# An antibody Fv against the strands and loops of a Streptomyces SsgA family protein

The surface covered by this antibody Fv consisted mostly of β-strands, with a patch of aliphatic and aromatic side chains bordered by loops and charged residues. It belonged to an SsgA family sporulation and cell division regulator from Streptomyces. All structures and all shifts in binding described here came from computation, not from measurement.

Target sequence: MRNLRQPAVVACRMLVRLLFDDEWIQPVSADLIYDSTDPYAVCMAFHAAGDSVVCWVFARDLLIGGRSRCTGEGDIRVWPSARGGLNEVCVQLRPGGEAERVVLVASARSVEAFLHRTLEAVPAGTETGHLDLDDLADQLLNRPGWPHG

Starting design: VH: DVQLQESGPSLVKPSQTLSLTCSVTGDSITNQPWSWIRKFPGNRLEYMGFVYNKVFKNYNPSLKSRISITRDTSKNQYYLDLNSVTTEDTATYYCANMARGYWGQGTLVTVSA VL: DIVLTQSPATLSVTPGNSVSLSCRASQSVEYHLHWYQQKSHESPRLLIKYVSELESGIPSRFSGSGSGTDFTLSINSVETEDFGMYFCQQFFYGTLTFGGGTKLEIK

Folding the sequences together gives this model.
């Protein structure tokens, strides 16, 4: 069944670096994913050893603001960093539970490219319009039974 | 004082699994990356991989499905399993926290029939 | 994988003289390069991090320079304790890789 409205999905594979004590960097692979049907959120997906994928969901606004200042909500913190003349964005997560946290570093350019694509799909301040369209589509799909006939 | 100590067999037969333990004292293994590195005859070093937690770990692609690095936080230990070894796996194996500069003394493992 | 090529393979030097060791990467690693020292019967020791930052406790006669694909470790006035193997190591992309090493030995 084709719908008249289709979600826009933005995905970006990027190298994310594990940071410990501000000194250690170990590259790991991640995907940043944005789905216009959940317009306030982004997912950072990590490909664990084997075939498991772990997704961490947080507000797009944390990532937007975290390029220039420390932002945070719950167990998520995002802040800018510079080293060696390269601009980076740091993200602190608790991906395996409360006892363990990680700090991940991504290039600011990669984060900006991802966010640019998400903002083309759903501009800042227009997110509720995409929720309203989804609600209307759901109402049409769930309307009371019509007589056939 | 943080100390890392490798333990396991010094001799393994071809086609078997090489299993090593790194015991860490003086610090918790949580919230830190833990690696295995090996040094071949002829002094070439190879990074084998690391474990941080269930999500963040990575292995050298040359070792692919042969390698597993795991940890047990209740014992403060982490482990190397290398399957289907050949004589080319003869090396000195080091456990390390490269972020903190902590290394074990290394253990020579010989793969021989 | 990123290949690190170190040269020379062996460098013979009289104590008191200065030397430079080369590390060349097959593609840019930006500033994501460390130098390690390994003496006989010892584990590797981090010497210089991020191209040029000396690790705590490392003598000031060691220095590092370079960027991108070409890196140099310099030792001013080599001392007898400096003889051994030297490895560069990248952490920019893929798995971590080490160079093949340079053996620094007494002339």

Residues are numbered sequentially along each chain, not by an antibody scheme. At the start, the heavy chain lay over target L18, F20, F46, V102 and L104, while the light chain met target R17 and the stretch from E23 to P27. Each round altered the best design so far and was compared with it.

## The light chain along the strands

Round 1 made the change light Y93->W in CDR-L3, where the tyrosine only grazed target L15. It was predicted to be harmless but no help, and was not kept. The tryptophan rested more fully on target L15, while light L96 lost its contact with target Q26, so the gain and loss may have cancelled.

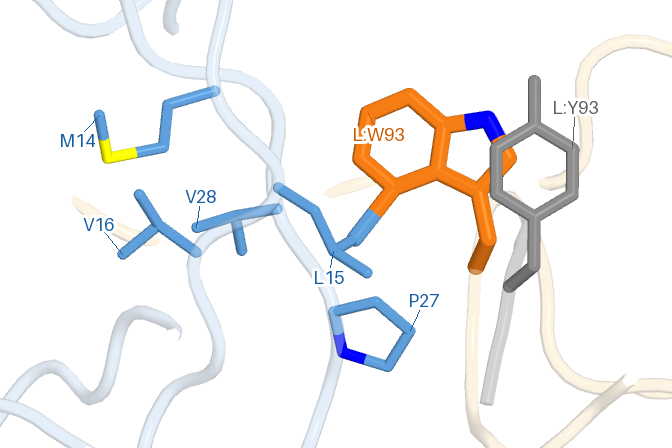
Light Y93->W near target L15 and P27, with the old side chain in gray, the new one in orange and target residues in blue. The close-ups each come from a single predicted structure, whose polar contacts are dashed; the description keeps to bonds found in a majority of the models.

Round 2 tried light Y50->F in CDR-L2. The tyrosine lay against target I25 and hydrogen-bonded to the backbone of target E23. Computed binding stayed about level, and the starting design remained in place. Phenylalanine kept the contact with I25 but had no hydroxyl for the bond, which suggested that this bond added little.

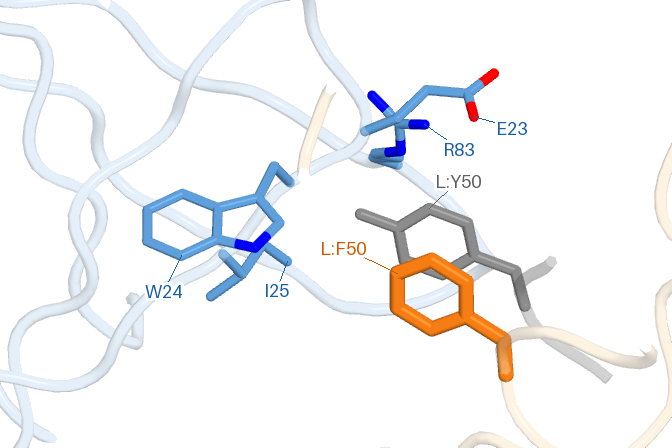
Light Y50->F beside target E23, W24 and I25.

## The hydrophobic patch and its rim

In round 3, heavy Y52->R replaced a CDR-H2 ring that sat on target L18 and V102. The design scored far below the start and was discarded. No reliable model of the complex emerged, so the arginine's contacts were unknown. A flexible, charged side chain was probably a poor match for this nonpolar surface.

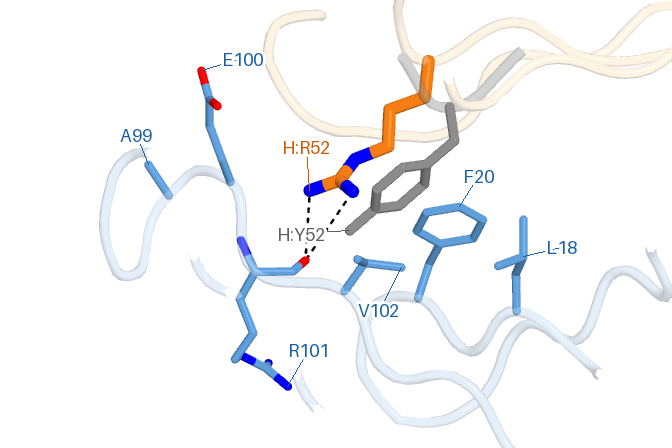
Heavy Y52->R with target L18, F20 and V102.

Round 4 combined heavy N31->H / light F92->W. The asparagine, in CDR-H1, brushed target F20 and the loop from A99 to R101; the phenylalanine, in CDR-L3, leaned on target R17 and bonded to it through its own backbone. The predicted effect was neutral, and neither change was retained.

The histidine met target A99 and E100 and hydrogen-bonded to the A99 backbone, the tryptophan preserved the interactions with target R17, and light Y93 settled onto target L15. The added contacts brought no evident benefit.

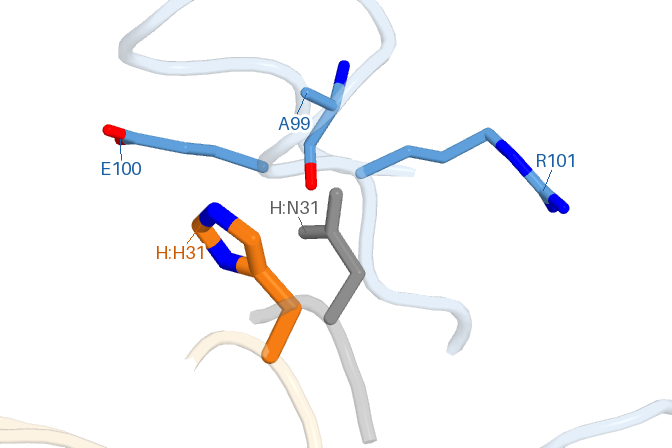
Heavy N31->H beside target A99, E100 and R101.

Round 5 paired heavy Q32->L / heavy F56->L. The glutamine touched target F20, and the phenylalanine reached from CDR-H2 to target F46, V102 and L104. This design scored about the same as the start and was set aside.

Heavy L32 found no lasting partner, heavy L56 contacted target L18 and V102 but not F46 or L104, and light Y93 again met target L15. An aromatic ring at heavy 56 seemed dispensable, although the pairing obscured each change's separate effect.

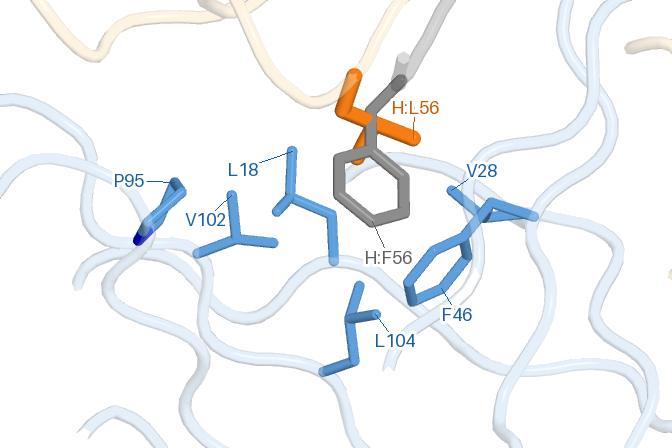
Heavy F56->L among target L18, F46, V102 and L104.

Round 6 brought heavy N31->G / light F91->L. The asparagine had only glancing contact with target F20 and the A99 to R101 loop, while the CDR-L3 phenylalanine lay on target I25. Computed binding went up, and the design with both changes became the best design so far.

The glycine still only skimmed target F20 and A99, the leucine kept target I25, and light Y93 gained contact with target L15. These contacts did not explain the improvement. Glycine may have eased the loop's backbone, or leucine may have fitted better, but neither was tested alone.

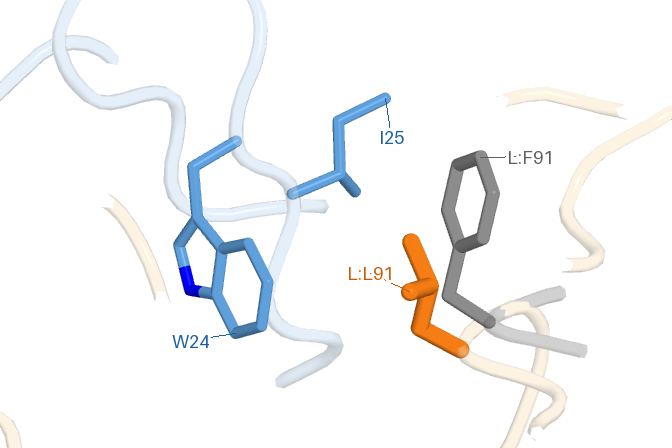
Light F91->L next to target W24 and I25.

Round 7 added heavy N58->Q / light Y93->T. The CDR-H2 asparagine was just within reach of target Q26 and P27, and the tyrosine now rested on target L15. The pair was predicted to be helpful, and both changes were carried forward.

The glutamine reached target V28, whereas the threonine made only faint contact with target L15 and P27. Heavy Y52 gained target F20 and heavy F56 gained target L18, though heavy Q32 and R100 let go of F20. The longer amide, the smaller light-chain residue or both may have let CDR-H2 sit closer.

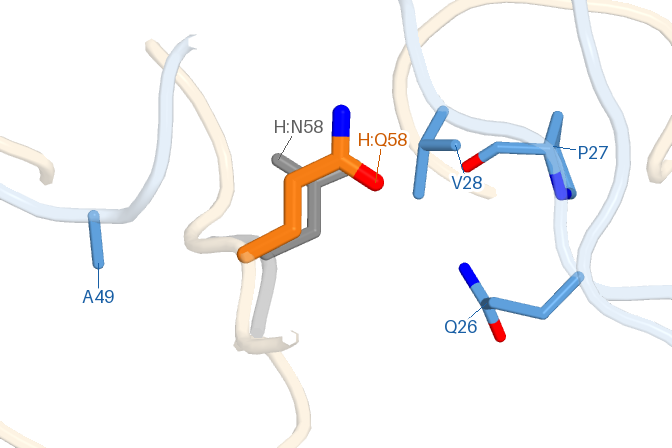
Heavy N58->Q alongside target Q26, P27 and V28.

Round 8 tested heavy T30->Y / heavy R100->K. The threonine touched target E100, and the CDR-H3 arginine lay against target D21 in a salt bridge. The result was predicted to bind more weakly than the best design so far and was dropped.

The tyrosine covered target A99 and E100. Lysine kept the salt bridge without the accompanying packing, and heavy F50 lost target L18. Either added bulk at the loop or the loss of arginine's broad, flat end could have been responsible.

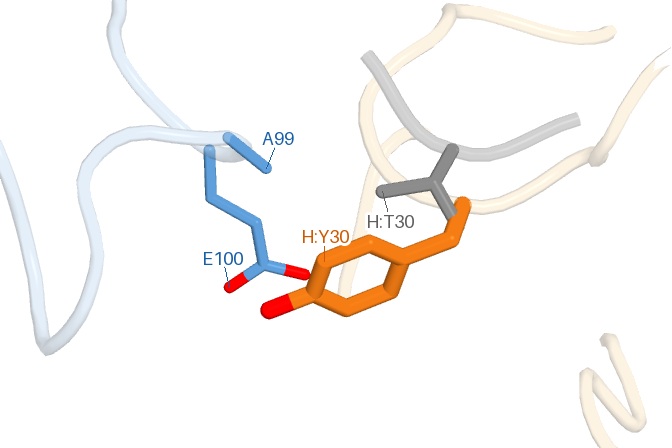
Heavy T30->Y by target A99 and E100.

## CDR-H2 around target V102

Round 9 made the single change heavy F56->V. The ring at that point contacted target L18, F46, V102 and L104. Computed binding went up sharply, making this the best design so far.

Valine held target F46, V102 and L104 and added V28. Heavy P33 and Y52 took up target L18 and heavy Q32 returned to target F20, while light Y31 and Y50 lost their packing against target L86 and I25, respectively. The compact, β-branched side chain probably filled the site while letting its neighbours settle. Shape seemed to matter as well as size, since leucine, in a different background, had missed F46 and L104.

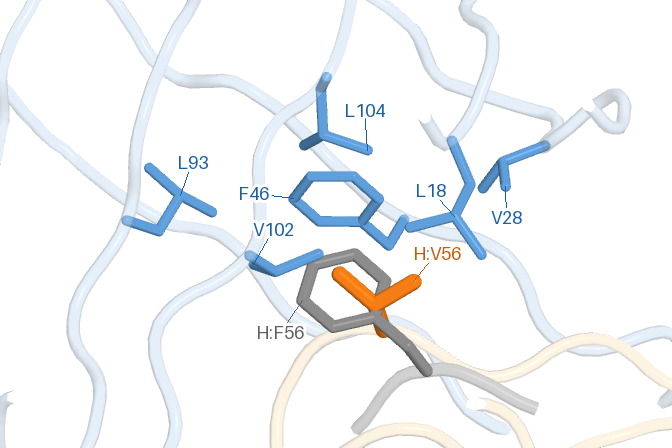
Heavy F56->V among target V28, F46, V102 and L104.

Round 10 introduced heavy Y52->P / light F92->Y. The tyrosine spanned target L18, F20 and V102 and hydrogen-bonded to the backbone of target R101; the phenylalanine lay against target R17. The predicted effect was strongly negative, and the pair was rejected.

Proline retained only target F20. Heavy G31 also lost its backbone bond to target E100, and heavy P33 lost target L18. Because light Y92 preserved the interactions with target R17, the proline, short and restrictive to the backbone, was the likelier cause, though it was not isolated.

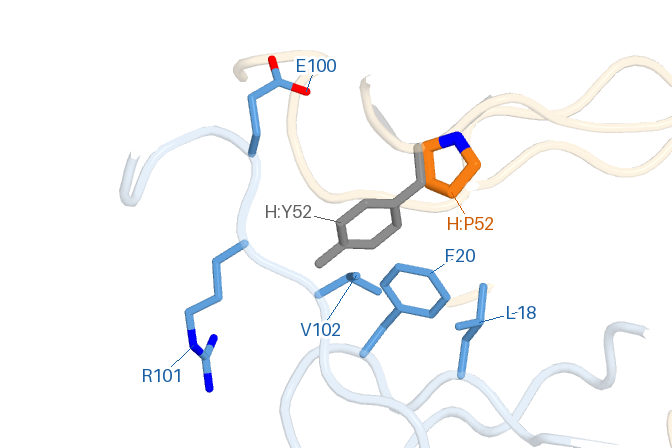
Heavy Y52->P with target L18, F20, R101 and V102.

In round 11 the changes were heavy Y52->F / heavy V55->Q. The tyrosine had the same partners as before, and the valine nestled among target F46, V54, W56 and P95. The design scored below the best design so far and went no further.

Phenylalanine touched target F20, E100 and V102 but lacked L18 and the bond to R101. Glutamine bonded to the backbone of target G96 while giving up F46 and W56. Losing the hydroxyl, placing an amide in a nonpolar site, or both could account for the decline.

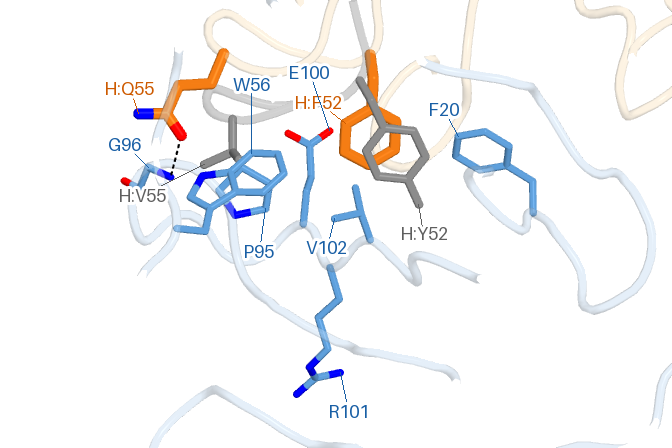
Heavy Y52->F / heavy V55->Q with target F20, W56, P95, G96 and V102.

## CDR-H1 and CDR-H3 near target F20, W24 and E100

Round 12 tried heavy Q32->I at a residue lying against target F20. The change was predicted to be harmful and was not adopted. Isoleucine still touched F20, but heavy Y52 no longer did, and heavy T30 and G31 lost their hold on target E100. Branching close to the backbone may have displaced these neighbours.

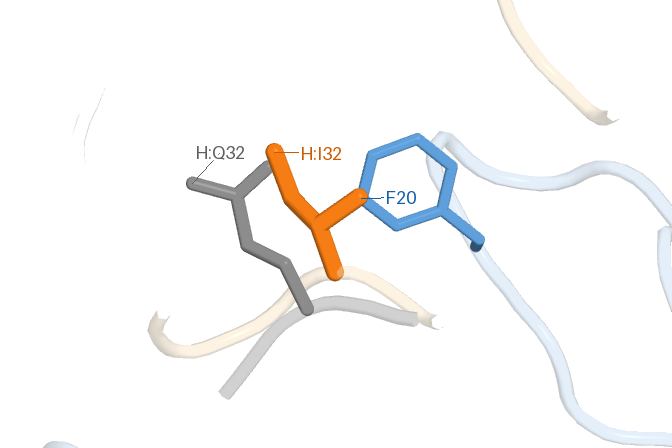
Heavy Q32->I next to target F20.

Round 13 made the change heavy A99->M, where the alanine's methyl group met target F20 and W24. Computed binding went down steeply, so alanine stayed. Methionine contacted target I25 instead, heavy P33 lost target F20, and heavy T30 and G31 parted from target E100. The space by the aromatic rings appeared too small for a long side chain.

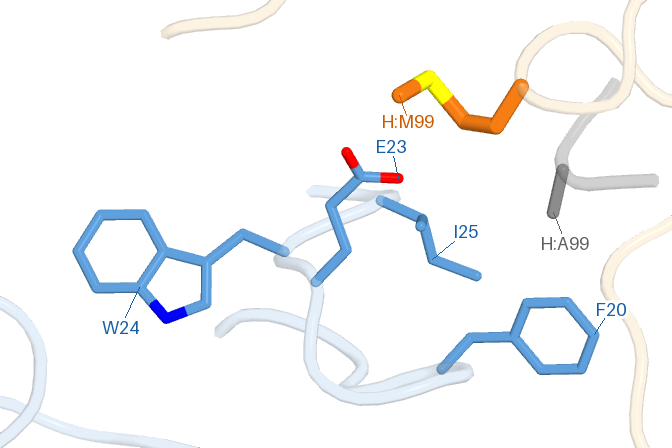
Heavy A99->M near target F20, W24 and I25.

Round 14 joined heavy T30->H / heavy M98->W. The threonine lay on target A99 and E100, and the methionine on target W24. This variant was predicted to bind more weakly and was left behind.

Histidine kept only target E100. Tryptophan turned from target W24 to Q26 and P27, hydrogen-bonding to Q26, while heavy Y52 lost target F20 and heavy V55 lost target F46. The larger residues may have shifted the Fv at the expense of CDR-H2, though their shares could not be separated.

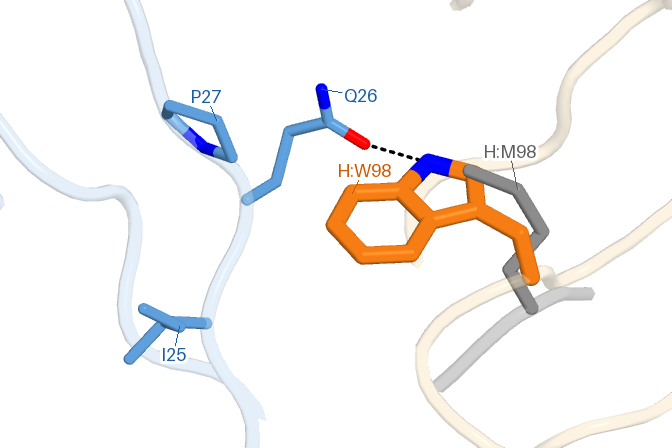
Heavy M98->W with target I25, Q26 and P27, the old binder superimposed on the new pose.

Round 15 examined heavy T30->V, again at the contact with target A99 and E100. It was predicted to be harmless, with no gain, and threonine was retained. The similarly shaped valine touched the same residues, suggesting that the hydroxyl mattered little. Heavy G31 lost its backbone bond to target E100 without apparent cost.

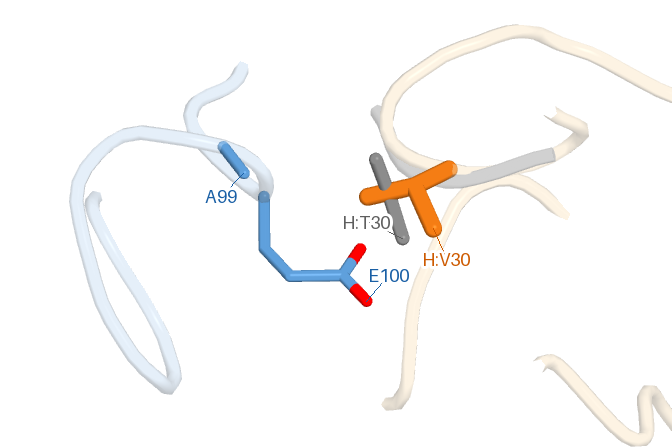
Heavy T30->V beside target A99 and E100.

## The target segment from D21 to V28

Round 16 tested light Y50->R, where the tyrosine now hydrogen-bonded to the backbone of target E23 and I25. The design scored level with the best design so far and did not replace it. Arginine kept the bond to the E23 backbone and formed a salt bridge with its side chain. However, light E53 came close to target E23, and repulsion between the acids may have offset the gain.

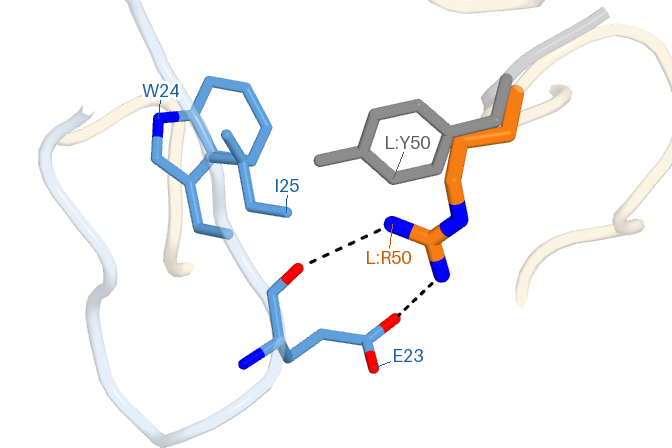
Light Y50->R alongside target E23, W24 and I25.

Round 17 combined heavy F50->L / heavy R100->Q. The phenylalanine covered target L18 and V28; the arginine touched target F20 and formed the salt bridge with target D21. The design was predicted to bind far more weakly and was not kept.

Leucine held target L18 but exchanged V28 for Q26, and glutamine kept target F20 without the salt bridge. New hydrogen bonds from heavy K54 and Q58 evidently did not compensate. Reduced nonpolar coverage and the missing charge were both plausible causes.

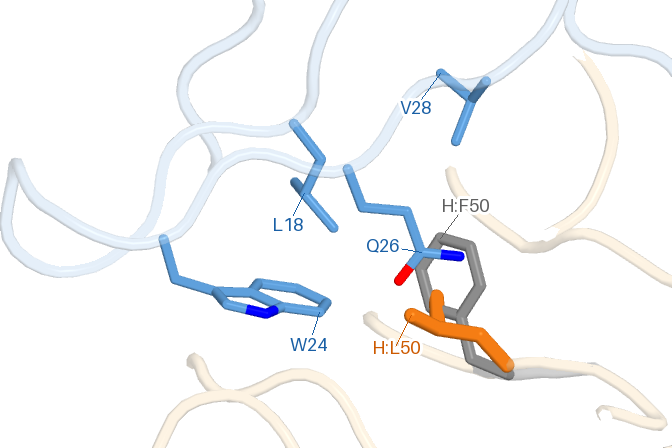
Heavy F50->L among target L18, Q26 and V28.

## The interface as a whole

The best design overall came from round 9 and scored far above the start. It carried heavy N31->G / heavy F56->V / heavy N58->Q / light F91->L / light Y93->T.

Final design: VH: DVQLQESGPSLVKPSQTLSLTCSVTGDSITGQPWSWIRKFPGNRLEYMGFVYNKVVKQYNPSLKSRISITRDTSKNQYYLDLNSVTTEDTATYYCANMARGYWGQGTLVTVSA VL: DIVLTQSPATLSVTPGNSVSLSCRASQSVEYHLHWYQQKSHESPRLLIKYVSELESGIPSRFSGSGSGTDFTLSINSVETEDFGMYFCQQLFTGTLTFGGGTKLEIK

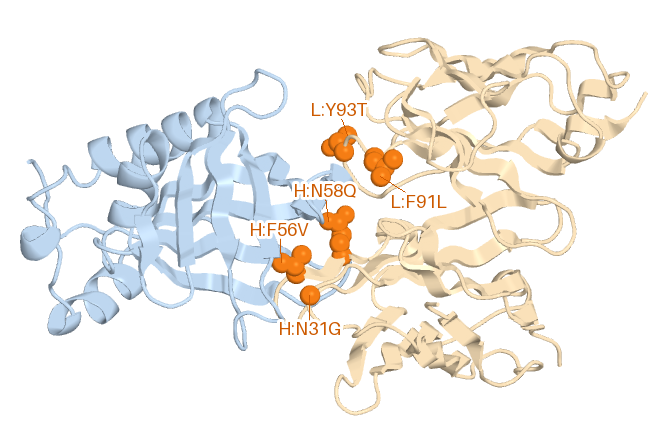
The final complex, with the target in pale blue, the binder in pale orange and side chains that differ from the start as orange spheres.

The predictions favored a close fit between CDR-H2 and the patch formed by target L18, F20, V28, F46, V102 and L104. The clearest preferences were a compact valine at heavy 56 and a tyrosine at heavy 52, which combined ring packing with a hydrogen bond to the target backbone. Near target F20 and W24, they favored a small alanine at heavy 99 and glutamine over isoleucine at heavy 32.

Paired changes gave less direct support for an aromatic residue at heavy 50, valine at heavy 55, methionine at heavy 98 and arginine at heavy 100, facing target D21. Heavy G31 with light L91, and heavy Q58 with light T93, were likewise favored only as pairs. Light 50 tolerated quite different side chains, and heavy 30 accepted valine.

The predictions argued against arginine or proline at heavy 52 and extra bulk at heavy 99, and possibly at heavy 30 and 98. New polar contacts at the rim did not by themselves raise computed binding, and it often fell when the heavy chain's packing on target L18 and F20 was disturbed.